# Substitutions in a nanobody directed at an ATP synthase subunit

The target is the ATP synthase F1 complex delta/epsilon subunit N-terminal domain-containing protein from unclassified Candidatus Omnitrophota.

Target sequence: MASLKSRVPPKIMEKDFLLTILCPDKKLYEGRIKSLIVPSELGYLGVLANHAPLITNLVPGKITIRNPSDEITVLHAHGKGFLEVFKNNVTLLVSAA

Starting nanobody, the first reference (both chains numbered sequentially): QWQLVESGGGLVQAGGSLRLSCTASGFTFSDYGMGWYRQTAGNEREWVAFINPGGIIGYADSVKGRFTISRDNAKNTVYLQMNSLKPEDTAVYYCAALVVEYIGGRPSANLYWGQGTPVTVSS

Co-folded model of the target and the binder:
């Protein structure tokens, strides 16, 4: 028998997360993805499922998206923006893409 | 039904201050991120400020140090304190809510908008 604490059921770890990229007039992307690379103000940032909560500013640059089928989508952020990671939901708020 | 109502816009001289308010009704305000965008005569709507449910804040570079976003969850209200205003801040200011809704068990993130409040900064 493992330790007494091992009686807690295993937490199910998600393999993907919801990405939403919004500009004022439209949703530029919405889908479940397995990885994201974004141009944060502190350098390029990678996000995987179950990432800790995070908020940061985005700078112009390349947004790289890998879906569960390993297809790559690349978008270009042309202006400043905002990233929020919370509870396996990732939202990019941009002025233009 | 979400409803966002902005107020506090108006005419002010350069160097002055305004405080914008946005009151939300409908869904639970404290669960959602709130922000401000602005749109100038040139048809560009730009992000200004955002505050998440936990109180973490981001600003556009053009307003850092001059504008302050805050929220009062008891009043379902988000504020934008605008100090040291410049003519370049002239715009229609829009309140926005970032809402995650479950439709048929699937999450969907959307922005909901107010009608806007005009701000004019004269030299």

All structures and binding outcomes here are computed predictions, not measurements.

Trial 1. When Leu111→Glu is introduced into the reference, predicted binding declines. In the binder's CDR3, Leu111 rests against target Leu22 and Leu93, whereas the variant cannot be placed reliably on the target. A carboxylate probably suits these hydrocarbon neighbours poorly, since it must shed water without gaining a polar partner.

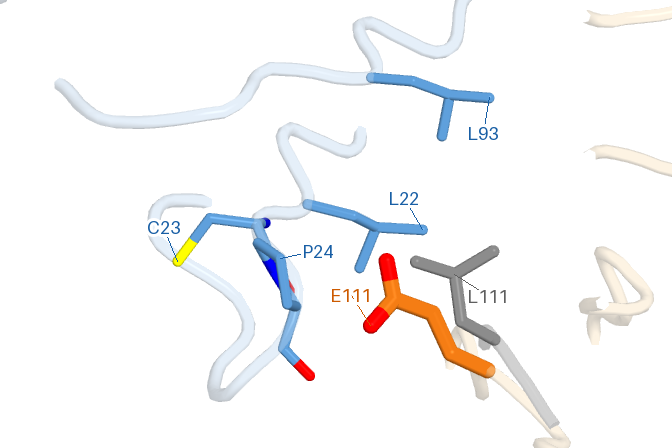
Leu111→Glu overlaid on the reference pose, with the old side chain gray, the new one orange, and target Leu22, Cys23, Pro24 and Leu93 blue. Dashes in these pictures mark polar contacts in a single prediction; a bond that most other predictions lack is treated as absent in the text.

Trial 2. If the binder takes on Gly54→Ile, its engagement with the target is expected to be enhanced. This CDR2 glycine has no steady contact, while isoleucine reaches target Pro53 and Phe86. Binder Phe50 also meets target Glu84, and binder Pro53 meets target Phe86. The added packing seems to outweigh binder Asn52 losing its contact with target Ile55 and its hydrogen bond to Glu84. The variant becomes the reference.

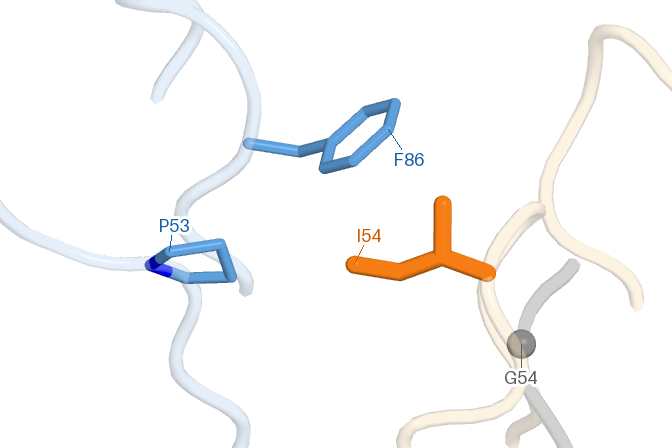
Gly54→Ile beside target Pro53 and Phe86.

Trial 3. Predicted affinity after Ile54→Leu + Gly58→Thr + Tyr59→Phe + Leu98→Gly stands far below that of the reference. No dependable complex emerges. Besides altering the packing at position 54, the set enlarges Gly58 beside target Ile55, changes Tyr59, which makes a backbone hydrogen bond with target Asn57, and removes the leucine lying against target Thr91. Their effects cannot be separated here.

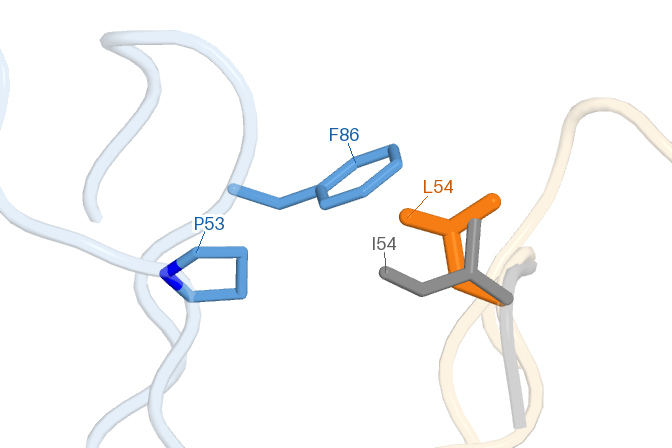
Ile54→Leu overlaid on the reference pose, with target Pro53 and Phe86.

Trial 4. When Ile54→Leu is introduced alone, modelled binding holds steady. Leucine keeps the contact with target Phe86 but not target Pro53, so the latter appears dispensable. The loss in trial 3 therefore points to the other substitutions, or to their combination with this one. The reference keeps Ile54.

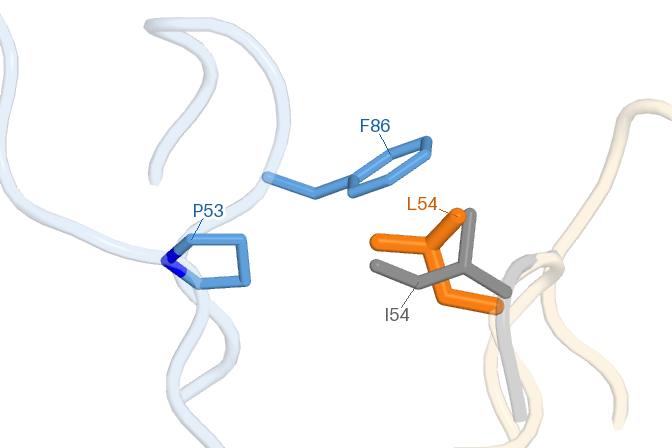
Ile54→Leu beside target Pro53 and Phe86.

Trial 5. If the binder takes on Phe50→Gln + Tyr59→Pro + Leu98→Ile + Asn110→Ser, engagement is predicted to be severely impaired. In the reference, Phe50 lies against target Ile55, Phe82 and Glu84, and Asn110 hydrogen bonds to target Lys27. The variant's placement is uncertain. Losing the Phe50 ring or constraining the backbone with proline near target Asn57 could each be costly, but neither is isolated.

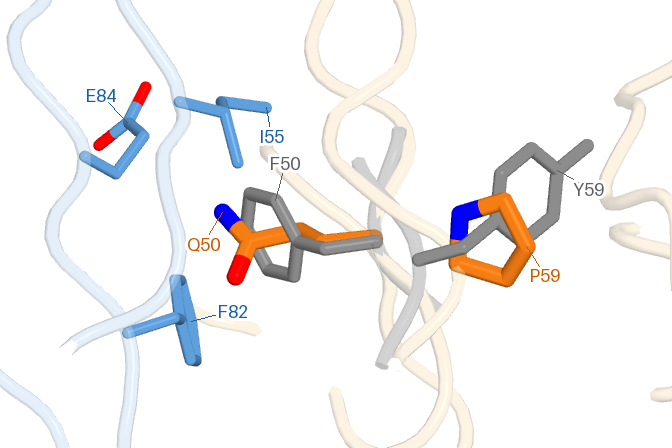
Phe50→Gln + Tyr59→Pro overlaid on the reference pose, with target Ile55, Phe82 and Glu84.

Trial 6. Computed affinity after Tyr59→Arg + Leu98→Ile + Ser108→Thr + Asn110→Asp falls far below that of the reference. Binder Ser108 and Asn110 originally hydrogen bond to target Lys27, and Ser108 also to target Glu30. Aspartate and a branched threonine might upset this network, though without a trustworthy complex the changes near target Asn57 and Thr91 remain equally suspect.

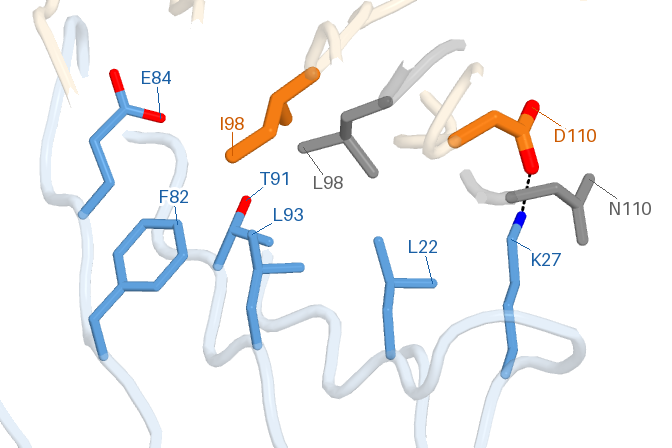
Leu98→Ile + Asn110→Asp among target residues including Leu22, Lys27 and Thr91.

Trial 7. When Asn110→Arg is introduced, predicted binding is about unchanged. The hydrogen bond to target Lys27 disappears and arginine merely grazes target Leu22, while binder Glu44 gains a contact with target Ala96. Either that hydrogen bond contributes little or its loss is offset. The reference retains Asn110.

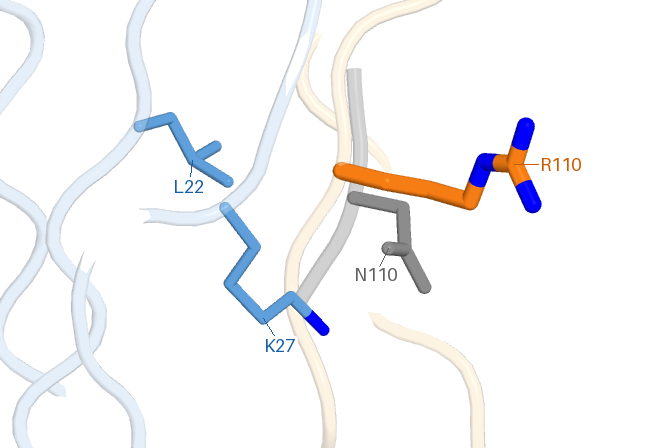
Asn110→Arg with target Leu22 and Lys27.

Trial 8. If the binder takes on Pro107→Tyr, engagement is expected to be enhanced. This CDR3 proline sits against target Leu18, whereas tyrosine only brushes Leu18 and Glu30. Its own contacts hardly explain the gain, but neighbouring binder Arg106 now forms a salt bridge with target Glu30, suggesting a favourable adjustment of the loop. Tyr107 joins Ile54 in the reference.

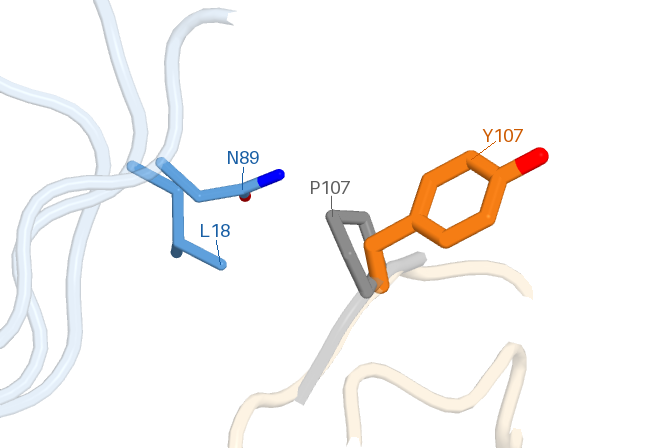
Pro107→Tyr with target Leu18 and Asn89.

Trial 9. Modelled affinity after Ile54→Met stands below that of the reference. Methionine touches target Phe86 and loses target Pro53, but so does leucine, without penalty. The contacts thus leave the difference unexplained; a flexible, unbranched chain may cost more to hold in place.

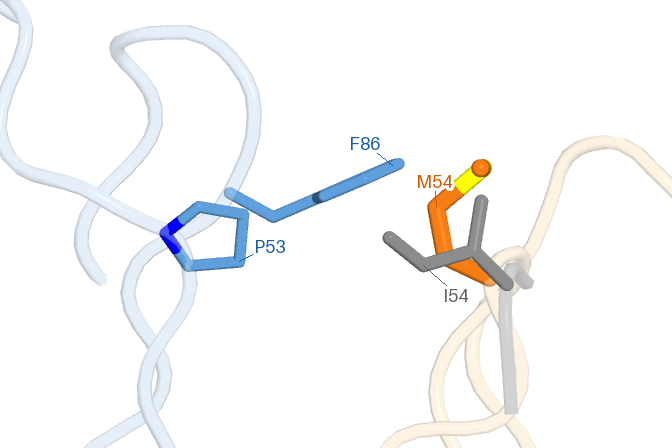
Ile54→Met beside target Pro53 and Phe86.

Trial 10. When Tyr107→Arg is introduced, computed binding declines. Arginine makes fuller contact than tyrosine, lying against target Leu18 and Asn89 and hydrogen bonding to the latter, and binder Asn52 regains its bond to target Glu84. However, the salt bridge from binder Arg106 to target Glu30 is lost. The new polar contacts may not repay that loss and the cost of displacing water.

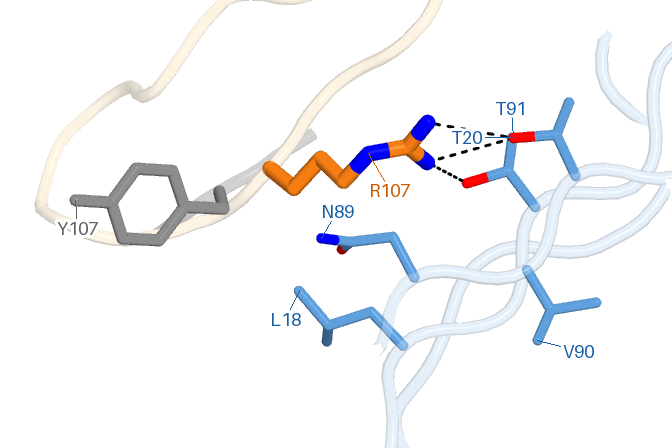
Tyr107→Arg among target residues including Leu18, Thr20 and Asn89.

Trial 11. If the binder takes on Ile54→Pro, engagement is predicted to be impaired. Position 54 keeps target Phe86 but loses target Pro53, and the binder's own Pro53 also parts from Phe86. A second consecutive proline may restrict CDR2 unfavourably, despite a restored hydrogen bond from binder Asn52 to target Glu84.

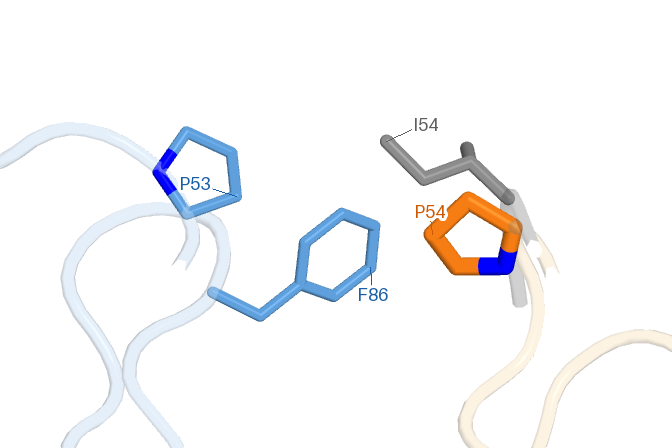
Ile54→Pro beside target Pro53 and Phe86.

Trial 12. Predicted affinity after Pro53→Trp + Ile57→Val + Asn110→Tyr + Leu111→Lys stands far below that of the reference. The original residues meet target Phe86, Ile55 (faintly), Lys27 and the Leu22 and Leu93 pair, respectively; the variant has no well-defined binding mode. A charge at position 111 recalls trial 1, although the bulky new rings could also contribute.

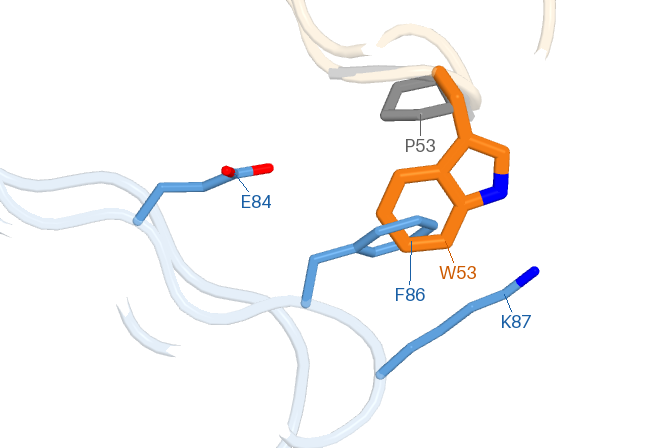
Binder Pro53→Trp overlaid on the reference pose, with target Glu84, Phe86 and Lys87.

Trial 13. When Asn52→Arg is introduced, modelled binding declines sharply. Asn52 nestles against target Ile55, and with arginine no convincing complex forms. Target Glu84 offers an opposite charge nearby, but this CDR2 site probably lacks room for so long a side chain.

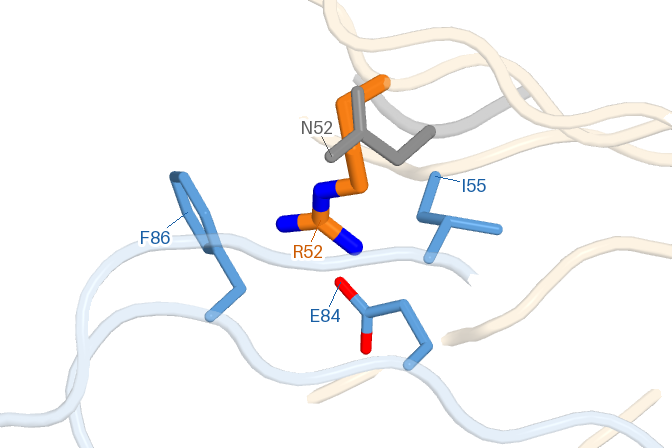
Asn52→Arg with target Ile55, Glu84 and Phe86.

Trial 14. If the binder takes on Pro53→Val + Tyr59→Asn + Leu98→Asn + Val100→Asn, engagement is expected to be greatly impaired. The replaced residues contact target Phe86, Asn57, Thr91 and, lightly, Asn89, and the new contacts cannot be assigned. Lost nonpolar packing is one plausible cause. Each set so far that alters Tyr59 and Leu98 fares badly, but neither position is changed alone.

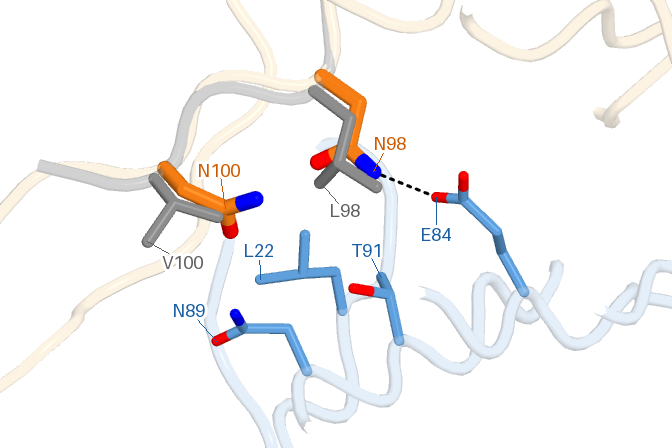
Leu98→Asn + Val100→Asn with target Leu22, Glu84, Asn89 and Thr91.

Trial 15. Computed affinity after Leu111→Tyr lies far below that of the reference. Leucine's fit against target Leu22 and Leu93 gives way to an uncertain placement. Taken with the glutamate result, this suggests a site that needs a nonpolar side chain of moderate size.

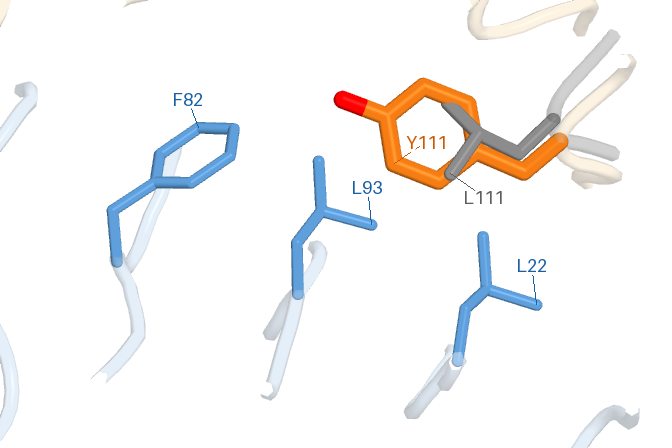
Leu111→Tyr with target Leu22, Phe82 and Leu93.

Trial 16. When Asn52→Lys + Pro53→Val + Ile56→Phe + Arg106→Asn is introduced, predicted binding drops steeply. In the reference, the three CDR2 residues cover target Pro53, Ile55 and Phe86, while Arg106 pairs with target Glu30. The variant yields no reliable arrangement. Lysine at position 52 resembles the arginine of trial 13, but cannot be blamed alone.

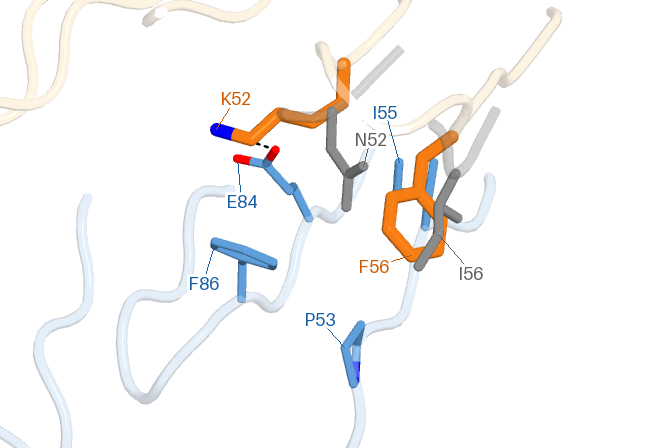
Asn52→Lys + Ile56→Phe with target Pro53, Ile55, Glu84 and Phe86.

Trial 17. If the binder takes on Ile57→Thr + Val100→His + Arg106→Thr + Tyr107→Pro, engagement is expected to be greatly enhanced. Histidine settles against target Asn89, which valine only skims. Positions 57 and 107 remain in light contact, Thr106 gives up the salt bridge, and binder Phe50 leaves target Ile55. Elsewhere, binder Tyr37 hydrogen bonds to the backbone of target Ser95, binder Glu44 forms a salt bridge with target Lys80, and binder Ala109 gains a backbone hydrogen bond with target Glu30. The nanobody may seat better overall, though no single substitution can be credited. All four enter the reference.

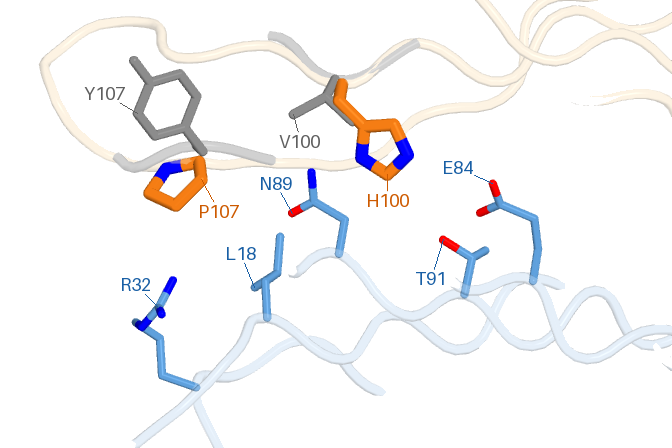
Tyr107→Pro + Val100→His among target residues including Leu18, Asn89 and Thr91.

Trial 18. Modelled affinity after Ser108→Phe stands far below that of the reference. Serine hydrogen bonds to target Lys27 and Glu30, while phenylalanine, lacking a hydroxyl, simply leans on Glu30. Binder Glu44 loses its salt bridge, and binder Trp47 and Ala109 lose backbone hydrogen bonds with target Ser95 and Glu30, respectively. The ring's bulk probably disturbs the fit well beyond CDR3.

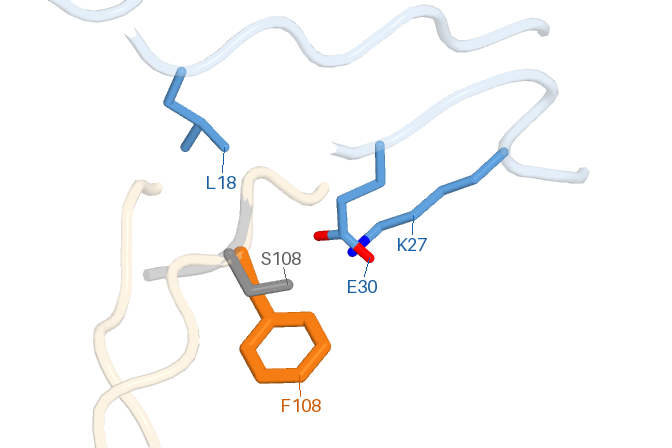
Ser108→Phe with target Leu18, Lys27 and Glu30.

The best design overall is that of trial 17, predicted to bind far better than the start. It carries Gly54→Ile + Ile57→Thr + Val100→His + Arg106→Thr, with position 107 back at proline.

Final sequence: QWQLVESGGGLVQAGGSLRLSCTASGFTFSDYGMGWYRQTAGNEREWVAFINPIGITGYADSVKGRFTISRDNAKNTVYLQMNSLKPEDTAVYYCAALVHEYIGGTPSANLYWGQGTPVTVSS

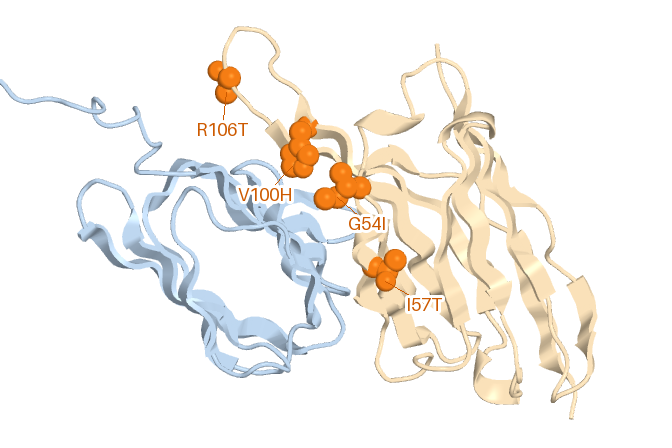
The final complex, with the target pale blue, the binder pale orange and side chains that differ from the start as orange spheres.

Against this target, the predictions favour well-fitted nonpolar contacts supported by specific hydrogen bonds. Single substitutions give the clearest guidance: isoleucine or leucine at binder position 54 against target Phe86, leucine at 111 beside target Leu22, a compact asparagine at 52, and a small hydrogen-bonding serine at 108 for target Lys27 and Glu30. Position 110 accepts asparagine or arginine.

Evidence is less direct for keeping binder Phe50, Pro53, Ile56, Tyr59 and Leu98, and Thr57, His100, Thr106 and Pro107 are favoured only as a group. The framework also carries part of the modelled interface: binder Tyr37 and Trp113 contact target Pro24, Trp47 covers target Phe82, Leu93 and Val94, and Glu44 and Lys64 pair with target Lys80 and Glu41.

The predictions disfavour charge or an aromatic ring at binder position 111, a long basic chain at 52, a bulky ring at 108, arginine in place of tyrosine at 107, and glycine, methionine or proline at 54.